# Shaping an antibody against a Helicobacter DUF493 protein

The target is a DUF493 domain-containing protein from Helicobacter.

Target sequence: MENKNEIQYPCSWHYRIIGNSKNELIEAAFEIIEKEFIHTLGKESSGGKYHSINLEIDVETKEERDKIFADLQKDSRIKFVL

Starting antibody Fv, numbered sequentially along each chain: VH: EVQLVESGGGLVQPGGSLRLSCAASGFTFSNYAMNWVRQAPGKGLEWVGQIRSKAKGYTTHYAESVKGRFTISRDDSKNSLYLQMNSLKTEDTAVYYCARTTNSHVNAIEYWGQGTTVTVSS VL: DIVMTQTPLSLSVTPGQPASISCKSSQSLLNSYGQNLLNWVLQKPGQSPQRLIYEASLRASGVPDRFSGSGSGTDFTLKISRVEAEDVGVYYCMQSLGNPTFGQGTKLEIK

The two are predicted to dock like this:
Amino acid sequence: MENKNEIQYPCSWHYRIIGNSKNELIEAAFEIIEKEFIHTLGKESSGGKYHSINLEIDVETKEERDKIFADLQKDSRIKFVL
Amino acid sequence: EVQLVESGGGLVQPGGSLRLSCAASGFTFSNYAMNWVRQAPGKGLEWVGQIRSKAKGYTTHYAESVKGRFTISRDDSKNSLYLQMNSLKTEDTAVYYCARTTNSHVNAIEYWGQGTTVTVSS
Amino acid sequence: DIVMTQTPLSLSVTPGQPASISCKSSQSLLNSYGQNLLNWVLQKPGQSPQRLIYEASLRASGVPDRFSGSGSGTDFTLKISRVEAEDVGVYYCMQSLGNPTFGQGTKLEIK
């Protein structure tokens, strides 16, 4: 039984983390993500109040994907996770 | 807390062999590339080599000055990094540091051990 | 191998005054994402090296904001806005684009 909208694992997944400090966002990612990943600078908000960092991570399961999201979301240095 | 503790240094004659160990704790060791960096007495830092993580197939890279004489290995079940040094020369005399890179593609070295001293002398 | 050249090799600074260290690479340190893979490492007297700056300008956790890094491509600078006694040691630049290589080091002393 196949679901054409079902995500197939393993797959490359991305998150965008948003906060007030690039340094803190990247350091939070280093601490939370204990596997190899790519981080790149995202766009700033108008006025430069918020910074975003794009994270690309190969995830083995939906459970791993969701755990990474939750761990990022709980960190006080990160205002939003997309 | 990330900790890296080197051991196995000592005095050895030219042409001899020595094996260094690094015990890692406070992180998931198998997820990180690991490095050896050395510092000769009164000199600067010199990268010796790297072994990549399990996900990168444990591939190794070496500085030209040690290629063919030194072998880096790891045992993820023991959280341990090793440096086998063969055909030692007096210029290999140094403090040897175990070091961990970041887990992102930028490969910054972020944690360093306390070092172990190797003296190659007749 | 990428050659890293630091200047000066020695620097003596009155406490509270600024310091500046230059690092030049033999080739561009930009990766395909536009990031400069230039790092600064400090070795305090009698201690192991410690990470200070990565990606040319990003401070490692716990590094005071009086340290700042700048530059792009082949030319990089580390600045200390007000030198304190605890800043003494040897500063190395290191590239991580290829197999890591270090500059010669800059010894910072208080006069």
């Amino acid at each position: 039984m196949e679901n054409k909208n079902e995500i197939q694992y393993p797959c490359s997944w991305h998150y965008r983390i948003i906060g007030n400090s690039k340094n803190e966002l990247i350091e939070a990612a280093f601490e939370i993500i204990e596997k190899e990943f790519i981080h790149t600078l995202g766009k700033e908000s108008s006025g430069g109040k918020y910074h975003s960092i794009n994270l690309e991570i190969d995830v083995e399961t939906k459970e791993e994907r969701d755990k990474i999201f939750a761990d990022l979301q709980k960190d006080s240095r990160i205002k939003f996770v997309l | 807390e990330v900790q890296l503790v080197e051991s196995g240094g000592g005095l050895v004659q030219p042409g001899g062999s020595l094996r260094l160990s690094c015990a890692a704790s406070g992180f998931t060791f198998s997820n990180y590339a690991m490095n050896w960096v050395r510092q000769a007495p009164g000199k600067g830092l010199e990268w010796v080599g790297q072994i990549r993580s399990k996900a990168k197939g444990y591939t190794t890279h070496y500085a030209e000055s040690v290629k063919g004489r030194f072998t880096i290995s790891r045992d993820d079940s023991k959280n341990s990094l090793y440096l086998q040094m063969n055909s030692l020369k007096t210029e290999d005399t140094a403090v040897y540091y175990c070091a961990r890179t970041t887990n992102s593609h930028v490969n910054a070295i972020e944690y360093w051990g306390q070092g172990t001293t190797v003296t190659v002398s007749s | 191998d990428i050659v890293m050249t630091q200047t000066p090799l020695s620097l003596s600074v009155t406490p509270g005054q600024p310091a500046s260290i230059s690092c030049k690479s033999s080739q561009s340190l930009l990766n395909s994402y536009g990031q400069n893979l230039l790092n600064w490492v400090l070795q305090k007297p009698g201690q192991s090296p410690q990470r200070l700056i990565y990606e040319a300008s990003l401070r490692a956790s716990g590094v005071p904001d009086r340290f700042s890094g700048s530059g792009s491509g082949t030319d990089f600078t580390l600045k200390i806005s007000r030198v304190e006694a605890e800043d003494v040691g040897v500063y190395y630049c290191m590239q991580s684009l290829g197999n890591p290589t270090f500059g010669q080091g800059t010894k910072l002393e208080i006069k």

The structures here are computed, so every effect on binding is a prediction rather than a measurement.

## Step 1: Heavy S104R and light E55L

Together, heavy S104R and light E55L are expected to reduce affinity greatly, and the starting design is retained. Heavy S104, in CDR-H3, sits against target F30 and F37 and hydrogen-bonds to target H39. Light E55, in CDR-L2, bonds to the same histidine.

The variant cannot be placed reliably on the target, so its contacts are unknown. Arginine may be too large for the serine's space, and a leucine side chain cannot hydrogen-bond, but either mutation could be responsible.

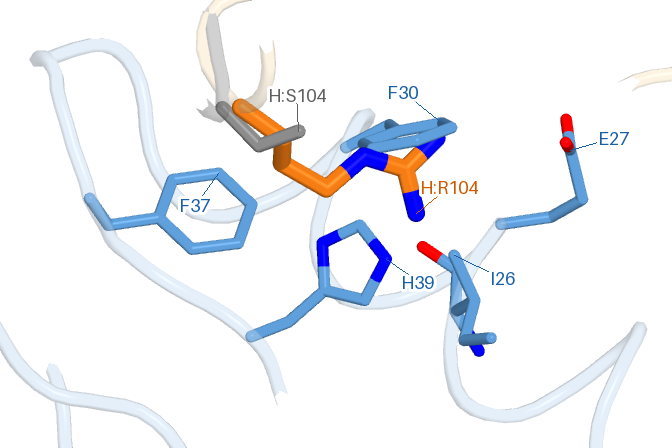
Heavy S104R laid onto the earlier design's pose, with the old side chain gray, the new one orange, and target I26, E27, F30, F37 and H39 blue. Dashes in these pictures mark polar contacts in a single prediction; the text follows the consensus of the predictions, so the two can differ.

## Step 2: Heavy H105T

Heavy H105T, in CDR-H3, is expected to reduce affinity and is dropped. The histidine lies against I38 and H39 on a target strand, while its backbone hydrogen-bonds to that of target F37.

Threonine keeps the backbone bond but touches target E36 instead of the strand. It is probably too short to cover the same surface, and a new bond from heavy S104 to the target F37 backbone does not make up the difference.

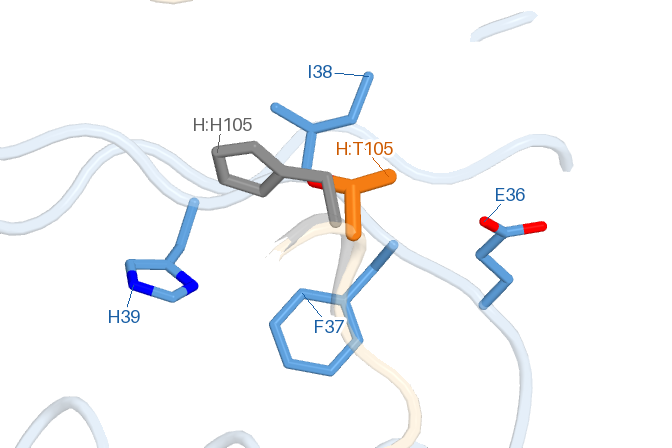
Heavy H105T beside target E36, F37, I38 and H39.

## Step 3: Heavy N31H and light S61R

With heavy N31H and light S61R, affinity is expected to stay about the same, so neither is kept. In CDR-H1, heavy H31 preserves the asparagine's contact with target E34 and the hydrogen bond to its backbone, but no longer touches target K35.

In CDR-L2, light R61 still meets target E27 and adds a salt bridge to target E31, yet it also approaches the positive target R77. Attraction and repulsion may cancel, or the two mutations may offset each other.

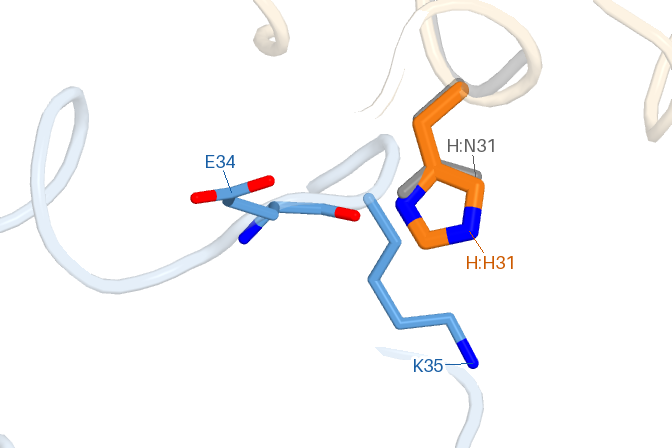
Heavy N31H with target E34 and K35.

## Step 4: Light E55A

Light E55A is expected to reduce affinity, and the glutamate stays. Alanine gives up the hydrogen bond to target H39 and makes no lasting contact of its own. Heavy V106 also loses touch with that histidine.

Because this mutation comes alone, it shows that the glutamate contributes in the model, probably by holding target H39 where the heavy chain can meet it too.

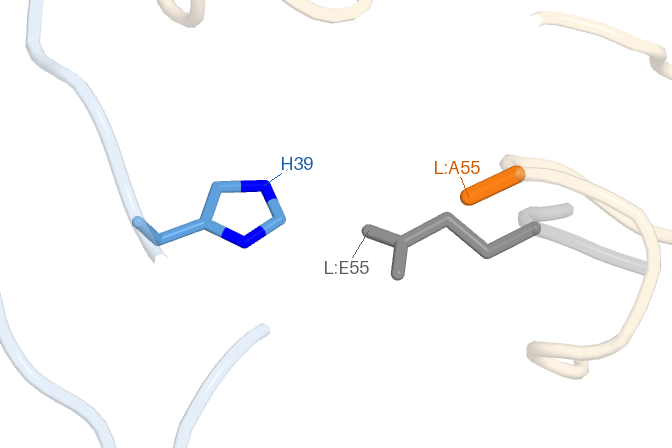
Light E55A with target H39.

## Step 5: Heavy H105D and light Q35K

Combining heavy H105D with light Q35K is expected to reduce affinity sharply, and both are discarded. The original residues share the target strand: heavy H105 rests on its I38 and H39, and light Q35, in CDR-L1, hydrogen-bonds to its backbone at H39.

No dependable bound structure emerges for the variant. Aspartate plausibly sacrifices the ring's packing while bringing negative charge near target E36, and lysine may not reproduce the glutamine's bond. Their shares cannot be separated.

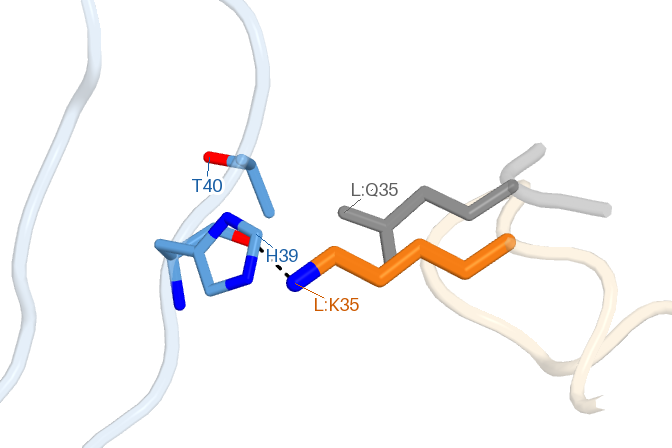
Light Q35K with target H39 and T40.

## Step 6: Heavy S104G and light Y54W

Little change in affinity is expected from heavy S104G with light Y54W, so the starting design stands. Glycine only grazes target F30 and F37 and lacks the serine's bond to target H39. Light Y54, a framework residue, covers I26, E27 and F30 on the target helix and hydrogen-bonds to E27, whereas tryptophan retains only F30.

Elsewhere, heavy V106 shifts from target H39 to F30, and light L58 reaches target I26. Heavy T28 loses its bond to target E34, and heavy N103 its packing against target F37. Given these losses, the contacts do not readily explain the neutral result.

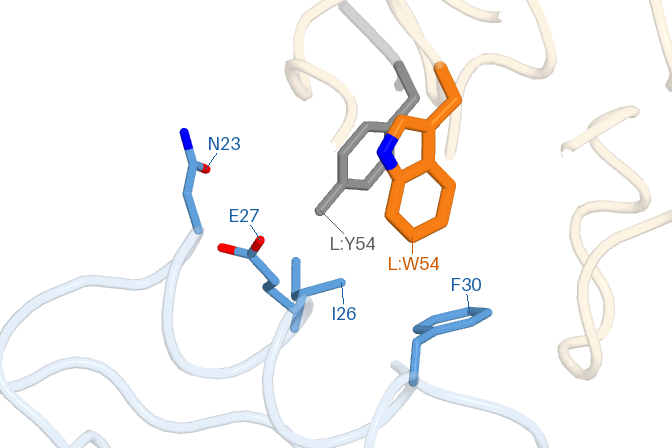
Light Y54W with target N23, I26, E27 and F30.

## Step 7: Heavy T102V and heavy N103L

The CDR-H3 mutations heavy T102V and N103L are expected to enhance affinity, giving a new best design so far. Valine meets target F30 as threonine does, with a methyl group in place of the hydroxyl.

Leucine loses the asparagine's hydrogen bond to the target I33 backbone but keeps the backbone pairing with target F37. Its packing spreads from F37 to target E34, K35 and E36 as well, while heavy N31 stops leaning on target E34. Broader nonpolar contact probably outweighs the lost bond, although neither mutation can take the credit alone.

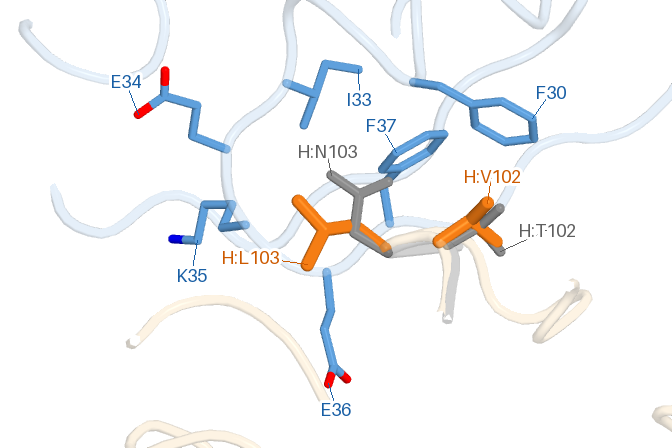
Heavy N103L and T102V with target F30 and I33 through F37.

## Step 8: Heavy N107S

Heavy N107S is expected to leave affinity essentially unchanged and is not carried forward. Although the position lies in CDR-H3, neither asparagine nor serine engages the target consistently, which probably explains the tolerance. Heavy N31 regains its packing against target E34 without evident benefit.

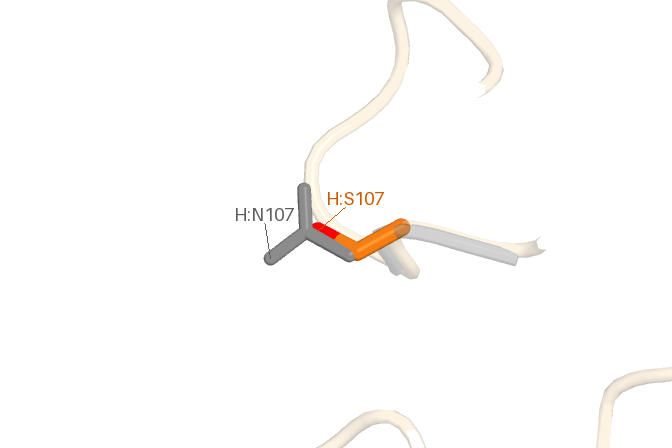
Heavy N107S, with no target residue close enough to be drawn.

## Step 9: Heavy S53T and light E55K

Heavy S53T paired with light E55K is expected to reduce affinity greatly, and the pair is set aside. The antibody adopts a different pose. In CDR-H2, heavy T53 presses against target E36 and hydrogen-bonds to it, where serine only brushes it. Light K55 trades the glutamate's bond and packing with target H39 for a salt bridge to target E27.

Attractive local contacts can thus accompany a poorer overall prediction. Losing the H39 bond is a plausible cause, in line with step 4, but the charge reversal is not tested alone.

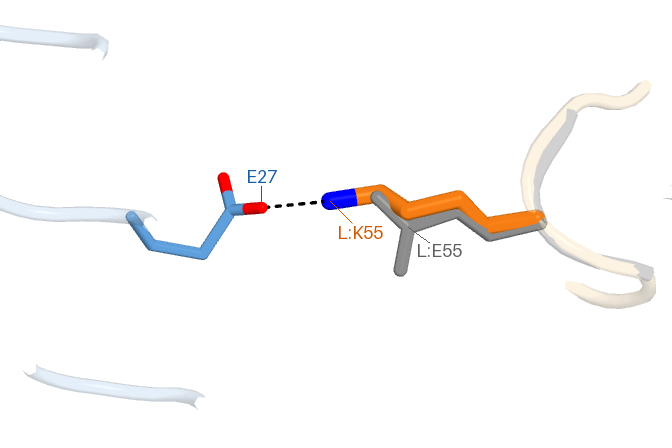
Light E55K with target E27, the old binder laid onto the new pose.

## Step 10: Heavy L103N and heavy A108P

Introducing heavy L103N and A108P is expected to reduce affinity, so the step 7 design continues. Asparagine recovers its bond to the target I33 backbone but surrenders the leucine's contact with target E34, K35 and E36. Heavy N31 again packs against target E34, and light S61 leaves target E27.

Neither alanine nor proline at heavy position 108 holds a target contact. The result fits a preference for heavy L103, though proline could also distort CDR-H3 by restricting its backbone.

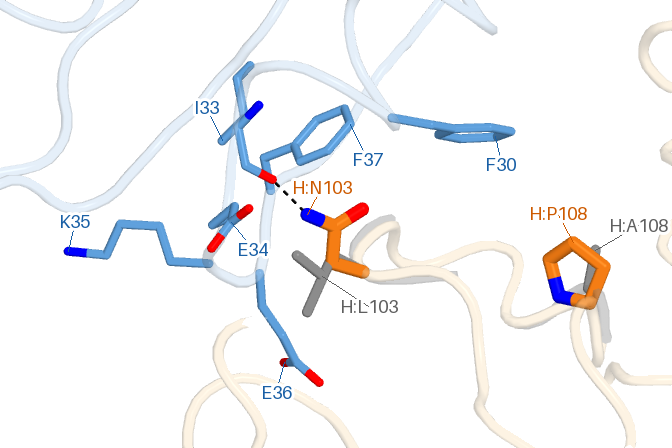
Heavy L103N and A108P with target F30 and I33 through F37.

## Step 11: Light L58I and light R59L

For light L58I and R59L, both in CDR-L2, expected affinity is about level with the best design so far, and neither is adopted. Isoleucine keeps the contact with target N23 and adds target I26. Light L59 only skims target N23, losing the hydrogen bond made by the arginine's backbone. The gain and loss may balance, or this edge of the interface may matter little.

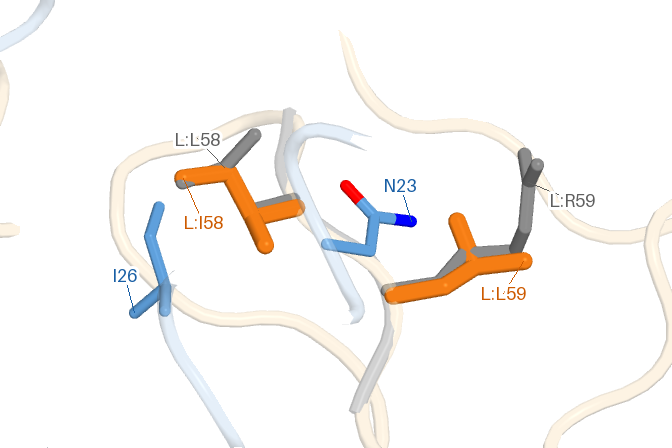
Light L58I and R59L with target N23 and I26.

## Step 12: Heavy S104Y and light E55T

Heavy S104Y and light E55T are jointly expected to reduce affinity severely, and both are dropped. The serine's fit against target F30 and F37 is at stake, as are the bonds both original residues make to target H39. The variant's placement is too uncertain to assign new contacts.

As in step 1, a bulky residue at heavy position 104 accompanies loss of light E55. Glycine is tolerated in step 6 and light E55A alone costs less, so crowding is a reasonable, though unproven, inference.

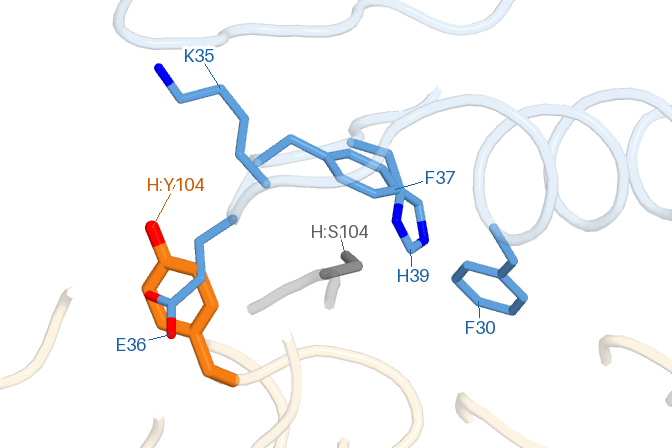
Heavy S104Y laid onto the earlier design's pose, with target F30, K35, E36, F37 and H39.

## Step 13: Heavy E110K

Heavy E110K, in CDR-H3, is expected to enhance affinity and joins the best design so far. The glutamate makes only glancing contact with target F30, whereas lysine forms a salt bridge with target E27.

This face of the target helix carries both E27 and E31. Reversing the charge probably helps by removing an acid from their neighborhood and supplying a complementary partner.

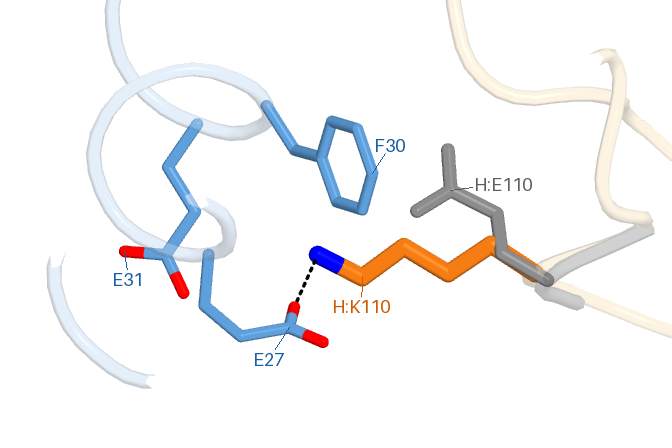
Heavy E110K with target E27, F30 and E31.

## Step 14: Light N99D

No appreciable shift in affinity is expected from light N99D, so the asparagine remains. Neither residue at this CDR-L3 position makes a persistent target contact, and the added charge is probably too remote to matter. Heavy N31 once more settles against target E34 without improving the prediction.

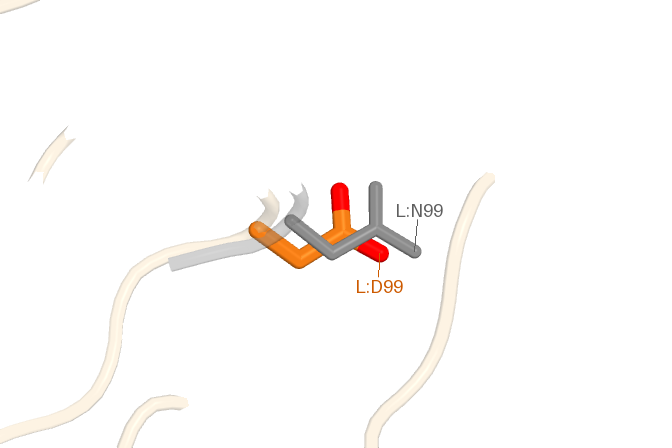
Light N99D, with no target residue near enough to be drawn.

## Step 15: Heavy V106T and heavy A108Q

Heavy V106T with A108Q is expected to enhance affinity, and both CDR-H3 mutations are kept. Threonine, similar in shape to valine, stays against target H39. Glutamine extends to target F30, where alanine has no stable contact.

Heavy S104 also gains a hydrogen bond to the target F37 backbone, and light Y54 gains packing against target E27 as light S61 loses it. Fuller coverage of target F30 is an appealing explanation, but the threonine or these adjustments could matter as much.

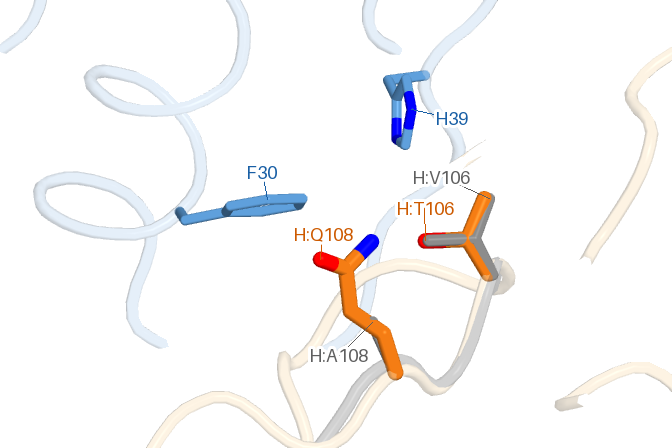
Heavy V106T and A108Q with target F30 and H39.

## The final design

The best design overall comes from step 15 and carries heavy T102V, N103L, V106T, A108Q and E110K, all in CDR-H3. Together they are expected to enhance affinity greatly over the start, and the interface is modeled with confidence.

Final sequence: VH: EVQLVESGGGLVQPGGSLRLSCAASGFTFSNYAMNWVRQAPGKGLEWVGQIRSKAKGYTTHYAESVKGRFTISRDDSKNSLYLQMNSLKTEDTAVYYCARTVLSHTNQIKYWGQGTTVTVSS VL: DIVMTQTPLSLSVTPGQPASISCKSSQSLLNSYGQNLLNWVLQKPGQSPQRLIYEASLRASGVPDRFSGSGSGTDFTLKISRVEAEDVGVYYCMQSLGNPTFGQGTKLEIK

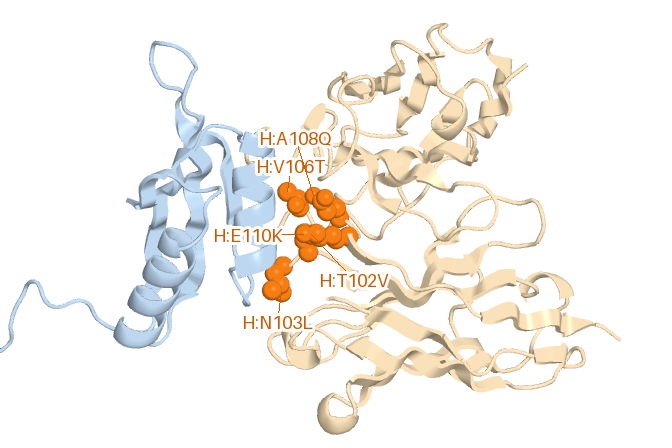
The whole final complex, with the target pale blue, the binder pale orange, and side chains that differ from the start as orange spheres.

## What this target wants from a binder

The predictions favor a CDR-H3 that pairs with the target F37 backbone through heavy positions 103 and 105 and covers the surface around target F30. Nonpolar heavy V102 and L103 are favored as a pair, as are compact T106 and longer Q108. Heavy position 104 appears to need a small side chain, and histidine suits heavy position 105, against target I38 and H39.

Around this core, the models favor hydrogen bonds from light E55 and Q35 to target H39, with aromatic light Y54 along the helix. Positive side chains complement the target's acids: heavy K110 bridges to target E27 and E31 in the final design, while the untested light R51 and heavy K56 meet target E27 and E36, respectively.

The predictions argue against replacing light E55 or shortening heavy H105. Bulk at heavy position 104, proline at heavy position 108 and lysine at light position 35 are also suspect, though each appears only alongside another mutation. A new salt bridge is no guarantee of higher predicted affinity, particularly when it lies near a like charge or replaces a bond to target H39.